# Shaping a minibinder for a gluconate 2-dehydrogenase subunit 3 family protein

The target is a bacterial gluconate 2-dehydrogenase subunit 3 family protein.

Target sequence: MPVSWSAIGTLAAVALGAWAVRRVWWGYPPAPPDAKVLSRREIAFLAAAADATYPSGGPVPPSGSEAGVPSYADRYVAAVPPGTGLLMRLLFFLVEHATLAFPAPGRGGRRRFSSLSPDQRGAVLEAWGTSSWFPRRLVFSSLRAILTMGYFADPVVLRALDLAPRAIETPVVEADLLYPPIGAPRDAIRHRPGDLSPIGGAPVGPGAPLHPAYREPAS

Starting binder sequence: SKRAEERLKLVSEVVDELIRRYGLSPDDQFELHLFALFVAQEANNSGISDQEVILFIKAFAKFLKR

Computed backbone of the complex, before any changes:
């Protein structure tokens, strides 16, 4: 049976289309229910990239995905101008699929980034960051900046670094009530004795309690 | 704008101090500068406060020194 060049071309186009659909769209886990803007594919990429950049069990215990980096990125894209958000989403797609041109070492190194093993993901990110080609390093630095903002937004991470903010109290003292600001007339004093802060308010210091947003939940 | 310039100056001073304090390698200095620039620019777009910008820079620098 003779096979026409037209039939060969049609079959090749269908096979390429099926492969592209499978690579780009299939096999991703469901998006979390709280996802606002990012697709399940972008969230899967961000989880993989965050875990490769900030692995669990390192000097700071949570991994990037455990610290909520994909959720942070979702909120961030929702908040920025649409053009900026599109560029960020294109950045995610670029790195997810650039393994076709810049493969990971080892078996299956041309699979999409989120399908690579943890060691392969680390090798891919290192290769981007150490490339002699400046645009490739710029892509890596941009991706790392996004992941890093998300990682250090997590209260668990900030507590582990001893950088979680402290609560602040500022007492009103009697001198503030008796002396108006420089330049105000003396009769501008309008405060009452009940406006005074309680005696014994402590200044904020290294032992002060953490800001409420950064405290561990009670249980 | 004048506020953006003041933020960038503050960020630059914090980065230089952290580089000196931690003795960061040239590659880590480059990464910290790029990150700091990125976060400072994003404060214009996303409402990140100057305090949050400094906190992110300090956290990244402390992570890099390991």

Every structure and binding outcome here is a computed prediction, not a measurement.

## Helix 3 and the binder's tail

Problem: What's the binding verdict on p.Glu42Ala + p.Lys62Arg + p.Arg66Phe?

Solution: Favorable, with much stronger predicted binding than the start. Binder Ala42 gives up glutamate's hydrogen bond to target Tyr76, but still packs there and reaches Met149. Binder Arg62 lies against target Leu161, whose backbone the lysine hydrogen-bonded. Binder Phe66 keeps the contact with target Pro59 and adds Leu161. Removing charges beside nonpolar surfaces plausibly helps, though the binder also shifts and no replacement is tested alone. This mutant becomes the working design.

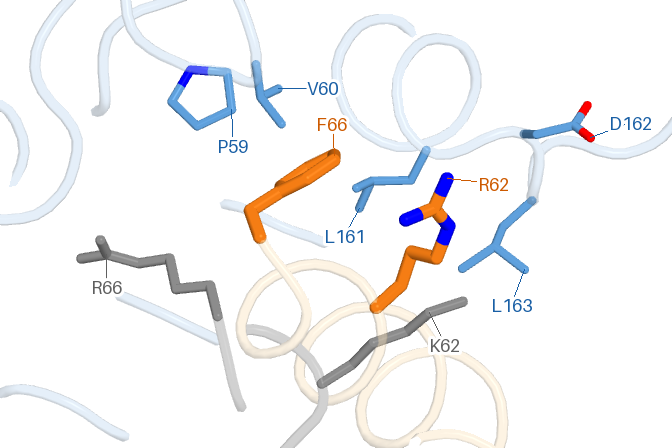
Replacements p.Lys62Arg + p.Arg66Phe near target Pro59 and Leu161, with old side chains gray, new ones orange and target residues blue. Here and below, any dashes link polar atoms that lie close in one sampled model; a bond that most other predictions lack is treated as absent in the text.

Problem: In which direction does p.Glu6Leu + p.Gln51Glu + p.Phe63Met shift affinity?

Solution: Downward; predicted affinity drops sharply. Binder positions 6 and 51 make no lasting target contact in either form. Binder Met63 retains phenylalanine's partners, target Tyr54, Val60 and Phe152, and adds Leu161, which binder Arg62 loses as the binder shifts. A flexible chain may fill this aromatic patch less well than a ring.

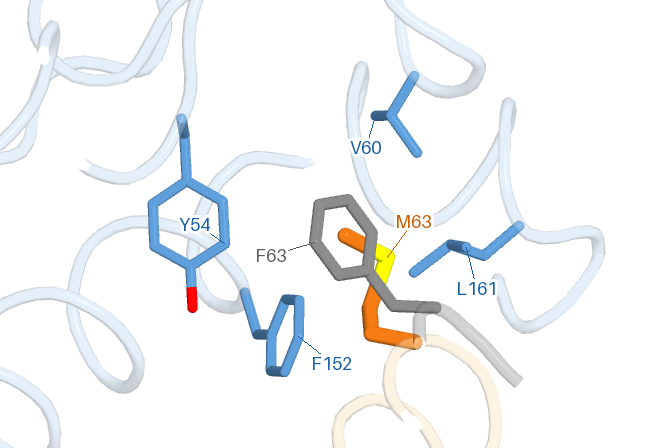
Replacement p.Phe63Met among target Tyr54, Val60, Phe152 and Leu161.

Problem: Does p.Asp50Glu + p.Gln51Trp + p.Leu55Val hold the target more firmly than the working design does?

Solution: No, far less firmly in the prediction. Binder Glu50 stays off the target, while Trp51 newly reaches target Pro165 and Tyr214, and the shorter binder Val55 still meets target Leu158. However, the binder moves, separating its Ala42 from target Met149 and its Phe63 from target Val60. The added contact may come at the expense of the existing fit.

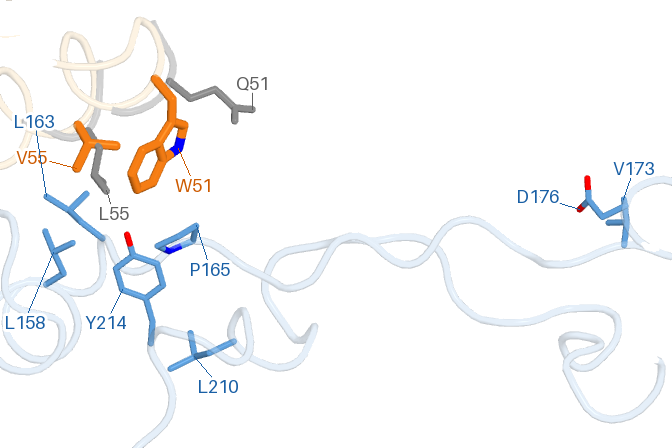
Replacements p.Gln51Trp + p.Leu55Val near target Leu158, Pro165 and Tyr214.

Problem: Does p.Gly47Ser + p.Leu55Tyr + p.Arg62Leu impair binding?

Solution: Yes, predicted binding is severely impaired. In the working design, binder Leu55 rests on target Leu158 and binder Arg62 on target Leu161. The mutant cannot be placed reliably, so its contacts are unknown. Tyrosine might crowd the Leu158 patch, or the binder's loop might need the flexibility of Gly47, which makes no stable contact itself.

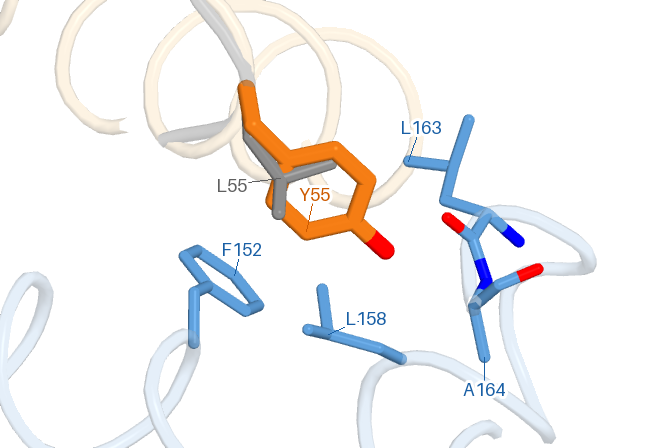
Replacement p.Leu55Tyr, overlaid on the earlier complex, near target Phe152, Leu158 and Leu163.

## Helix 2 and its neighbors

Problem: Does p.Glu31Trp + p.Phe38Trp + p.Asp50Phe compromise recognition of the target?

Solution: Yes, modeled recognition suffers greatly. Binder Trp31 trades a salt bridge with target Arg144 for packing against Phe140, Ser141 and Arg144. At binder position 38, the larger ring leaves target Ser142, keeps Ala145 and adds Tyr76, Ile146 and Met149. The binder shifts and its Ala42 loses target Met149, while binder position 50 remains out of contact. The extra bulk apparently cannot repay the lost charge pairing and altered fit.

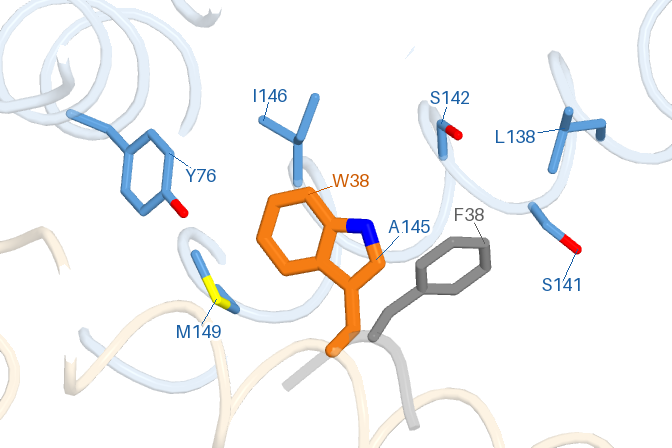
Replacement p.Phe38Trp beside target Tyr76, Ala145, Ile146 and Met149.

Problem: What's the likely effect of p.Ser46Arg + p.Ser49Met + p.Phe56Trp?

Solution: A large predicted loss in binding. Beforehand, binder Ser46 grazes target Tyr76 and Val80, binder Ser49 has no regular partner, and binder Phe56 sits against target Met149, Phe152, Ala153 and Ile182. Every replacement adds bulk, so crowding is possible, but the mutant's complex is too uncertain to show it.

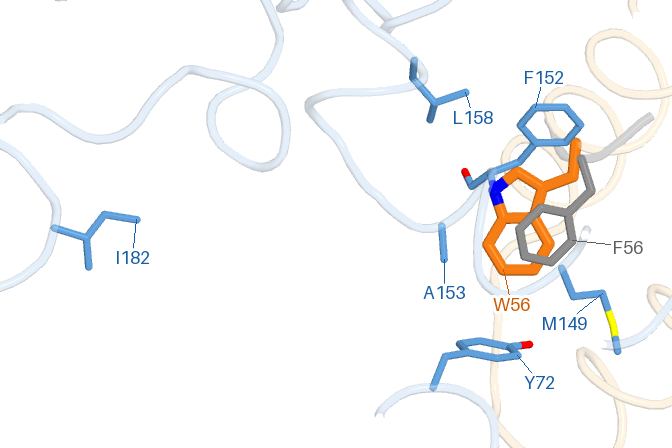
Replacement p.Phe56Trp near target Met149, Phe152, Ala153 and Ile182.

Problem: What's the verdict on p.Arg21Lys + p.Glu31Asp + p.Phe60Tyr?

Solution: Favorable: stronger predicted binding. Binder Asp31 preserves the salt bridge to target Arg144 with a shorter side chain. Binder Tyr60 keeps the ring against target Thr148 and Phe152 and adds a hydrogen bond to Arg144. A shift also brings binder Leu55 onto target Pro165 and binder Phe63 onto target Pro59, while binder position 21 stays off the interface. Either the polar pairing or the new seating could explain the gain. All three replacements carry forward.

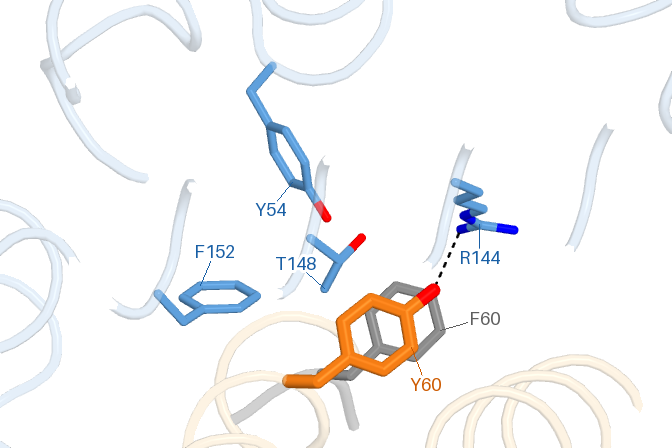
Replacement p.Phe60Tyr with target Arg144, Thr148 and Phe152.

Problem: Which way does p.Phe30Leu + p.Leu34Val + p.Glu52Gln move affinity?

Solution: Upward; affinity is predicted to rise. Binder position 30 has no stable target contact before or after. Binder Val34 only brushes target Ser141, where leucine packed, and binder Gln52 comes just within reach of target Tyr214. These modest contact changes do not explain the gain. The mutant is the new working design.

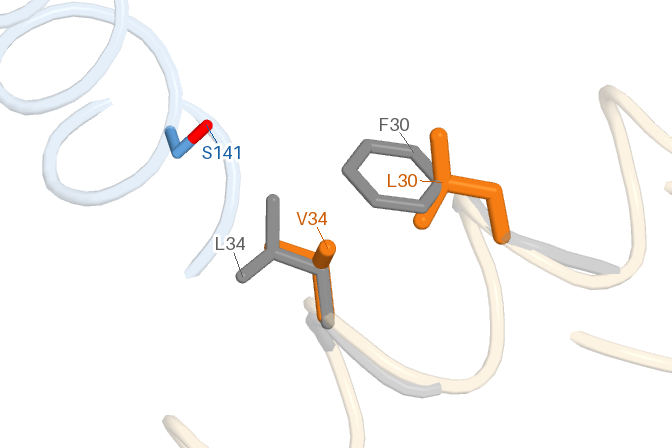
Replacements p.Leu34Val + p.Phe30Leu with target Ser141.

## The end of helix 2 and the connecting loop

Problem: Is the target held more firmly after p.Ala40Asn + p.Asn45Tyr + p.Ile48Met?

Solution: No, it is predicted to be held less firmly. Binder Tyr45 settles on target Val80 and Pro81, which asparagine only skimmed. Binder Met48, however, gives up isoleucine's packing on target Tyr76 for a faint touch on Tyr72, and binder Arg62 loses target Leu163. Binder position 40 remains without a partner. The lost packing may outweigh the new.

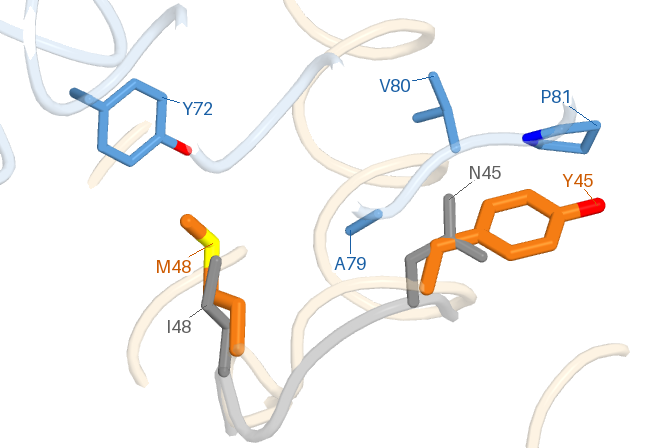
Replacements p.Asn45Tyr + p.Ile48Met near target Tyr72, Val80 and Pro81, with the old binder overlaid on the new complex.

Problem: Does p.Val11Ile + p.Val39Ala + p.Asn45Tyr impair binding?

Solution: Yes, computed binding is impaired. Binder Tyr45 firms up asparagine's light contacts with target Ala79, Val80 and Pro81. Binder Ala39 still meets target Met149 but offers less nonpolar surface than valine, and binder position 11 stays out of contact. Tyr45 appears in this setback and the previous one, which makes it suspect without isolating it.

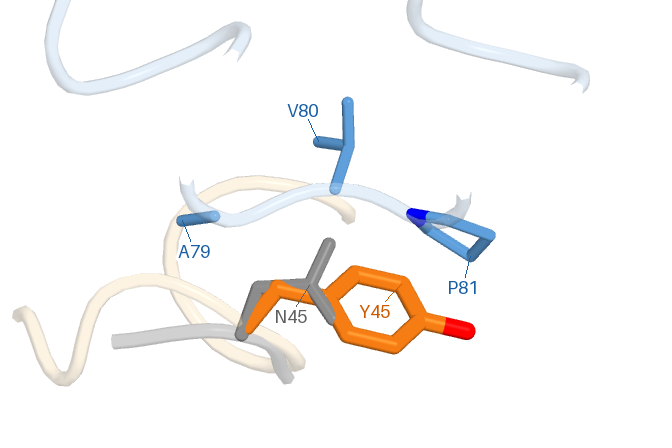
Replacement p.Asn45Tyr near target Ala79, Val80 and Pro81, with the old binder overlaid on the new complex.

## Around target Met149 and Phe152

Problem: Is recognition compromised by p.Phe56Leu + p.Arg62Trp + p.Phe66Val?

Solution: Yes, heavily, according to the prediction. In the working design, binder Phe56 covers target Tyr72, Met149, Phe152 and Ala153, while binder Arg62 and Phe66 together cover target Pro59, Leu161 and Leu163. Resizing all three side chains may disturb both patches, but no dependable arrangement emerges to confirm this.

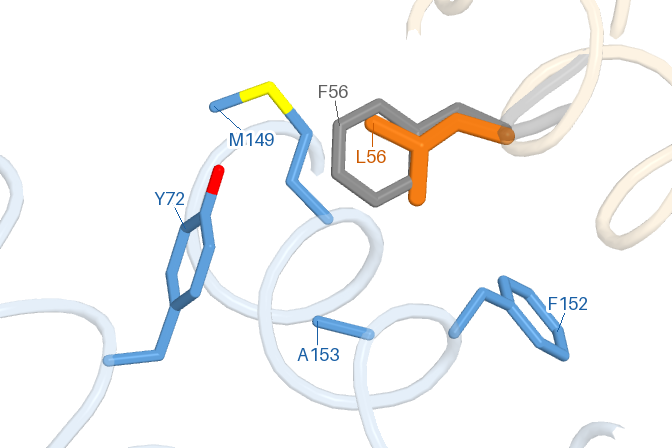
Replacement p.Phe56Leu, overlaid on the earlier complex, with target Tyr72, Met149, Phe152 and Ala153.

Problem: What is p.Ser46Ile + p.Ile48Gln + p.Ala59Phe likely to do?

Solution: A steep loss in binding is expected. Binder Ile46 presses on target Tyr72 and Tyr76, replacing serine's light contacts, but the polar binder Gln48 loses target Tyr76. Binder Phe59 keeps alanine's contact with target Phe152 and adds Leu163. The binder now sits in a different arrangement, perhaps because a ring cannot fit where a methyl group did.

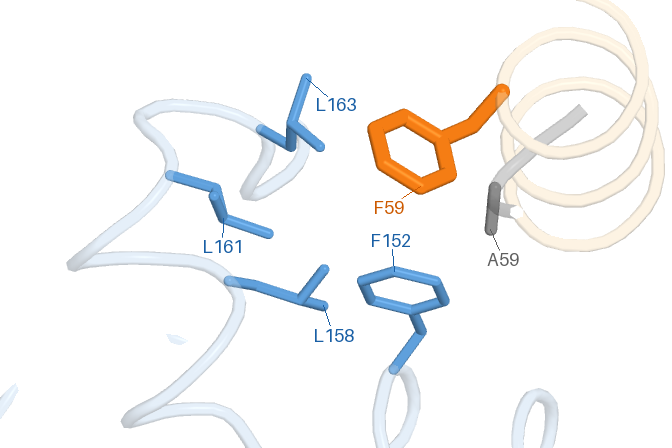
Replacement p.Ala59Phe among target Phe152, Leu158, Leu161 and Leu163.

Problem: What's the binding verdict on p.Ser46Thr + p.Gln52Glu + p.Phe56Trp?

Solution: Unfavorable, with far weaker predicted binding. Binder Thr46 makes fuller contact with target Tyr76, and binder Glu52 loses the glancing touch on target Tyr214. Binder Trp56 keeps target Tyr72, Met149 and Phe152 and hydrogen-bonds to the Met149 backbone, but loses Ala153. Tryptophan may fit poorly, though these contacts hardly account for so large a drop.

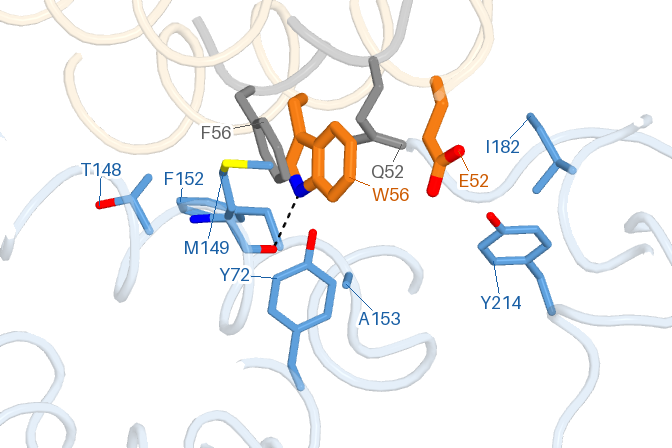
Replacements p.Phe56Trp + p.Gln52Glu with target Tyr72, Met149, Phe152, Ala153 and Tyr214.

Problem: In which direction does p.Asp31Thr + p.Lys58Thr + p.Phe63Gly shift affinity?

Solution: Downward; computed affinity falls a long way. Binder Thr31 lacks the charge that paired with target Arg144, and binder Gly63 has no side chain to offer target Tyr54, Val60 and Phe152. Binder Lys58 had only grazed target Leu163. The first two losses seem the likelier causes, although the mutant's placement is unresolved.

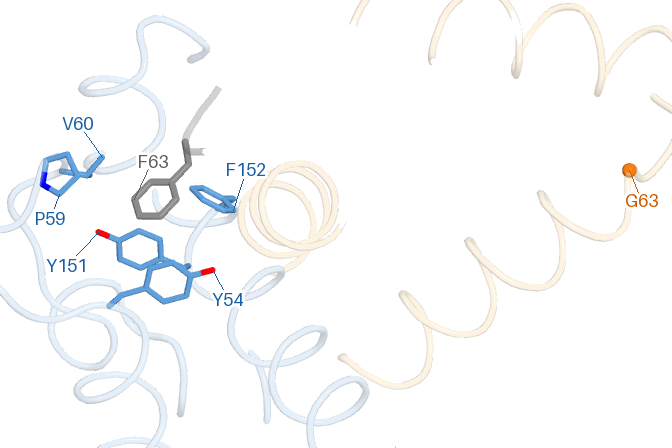
Replacement p.Phe63Gly, overlaid on the earlier complex, near target Tyr54, Val60 and Phe152.

Problem: Does p.Phe38Ser + p.Ala42Val + p.Phe63Leu grip the target more firmly than the working design?

Solution: No, the modeled grip is much weaker. Binder Ser38 merely skims target Ser141 and Ala145, where the ring covered both and Ser142. Binder Leu63 keeps target Tyr54 but loses Val60 and Phe152. Binder Val42 retains alanine's partners. Elsewhere, binder Phe35 loses target Ala145 and Met149, and binder Phe56 loses target Ala153, suggesting that the combination loosens the whole nonpolar face.

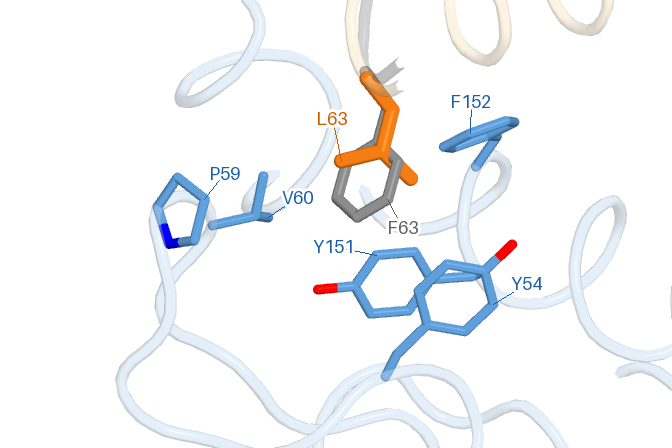
Replacement p.Phe63Leu beside target Tyr54, Val60 and Phe152.

Problem: Does p.Asp31Asn + p.Leu55Ile + p.Phe66Ile impair binding?

Solution: No; predicted binding stays about the same. Binder Asn31 replaces the salt bridge to target Arg144 with a hydrogen bond. Binder Ile55 keeps target Leu158 but loses Pro165, and binder Ile66 keeps target Pro59 but loses Leu161. Binder Arg62 gains a hydrogen bond to the backbone of target Leu161, which may compensate. The working design is unchanged.

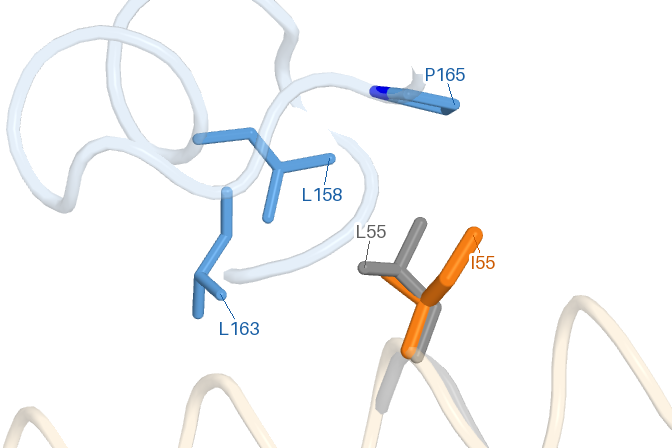
Replacement p.Leu55Ile with target Leu158, Leu163 and Pro165.

Problem: Does p.Phe56Lys + p.Tyr60Phe + p.Arg62Lys compromise recognition?

Solution: No, predicted recognition is essentially unaffected. Binder Lys56 loses target Phe152 and Ala153 but still lies against Tyr72 and Met149, presumably through its hydrocarbon stem. Binder Phe60 meets target Thr148 and Phe152 as tyrosine does. Binder Lys62 keeps target Leu161 and Leu163 and adds a hydrogen bond to the Leu161 backbone, possibly offsetting the losses. These replacements are not carried forward.

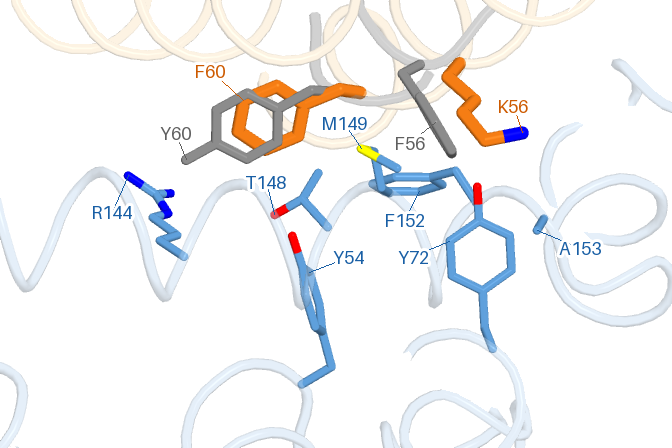
Replacements p.Phe56Lys + p.Tyr60Phe near target Tyr72, Thr148, Met149 and Phe152.

## The whole interface

The best design, predicted to bind far better than the start, carries p.Arg21Lys + p.Phe30Leu + p.Glu31Asp + p.Leu34Val + p.Glu42Ala + p.Glu52Gln + p.Phe60Tyr + p.Lys62Arg + p.Arg66Phe.

Final binder sequence: SKRAEERLKLVSEVVDELIRKYGLSPDDQLDLHVFALFVAQAANNSGISDQQVILFIKAYARFLKF

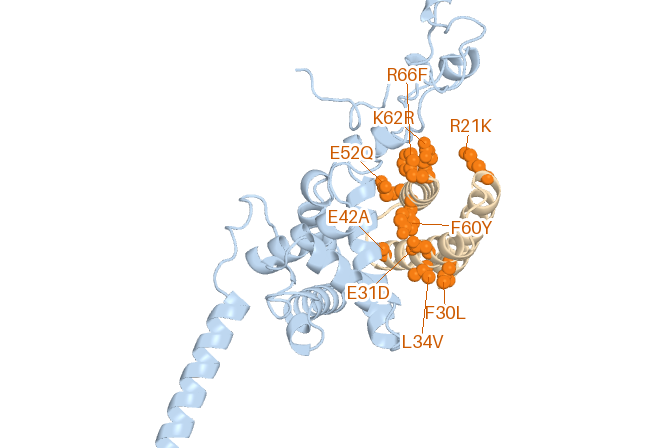
The final complex, with the target pale blue, the binder pale orange and side chains that differ from the start as orange spheres.

The predictions favor a broad nonpolar face with a polar partner for target Arg144, though each positional preference is inferred from grouped replacements. On binder helix 2, Asp31 supplies that partner, and asparagine appears tolerable. Binder Phe35, Phe38, Val39 and a small Ala42 cover the target helix from Ser141 to Met149, while binder Ala42 and loop residue Ile48 meet target Tyr76.

On binder helix 3, the predictions favor a small Ala59, either tyrosine or phenylalanine at 60, and Phe63, all around target Phe152. Binder Tyr60's hydrogen bond is absent from the final model, so its ring is probably what matters. Binder position 56 works with phenylalanine but accepts lysine in one combination. Toward target Pro59 and the Leu158 to Pro165 stretch, the binder does well with leucine or isoleucine at 55, arginine or lysine at 62, and phenylalanine or isoleucine at 66.

The predictions disfavor binder combinations that replace Phe38, Ile48 or Phe63, enlarge Ser46 or Ala59, or introduce Trp31, Tyr45 or Trp56. Against this target, they give little reward for extra contacts that disturb the existing fit.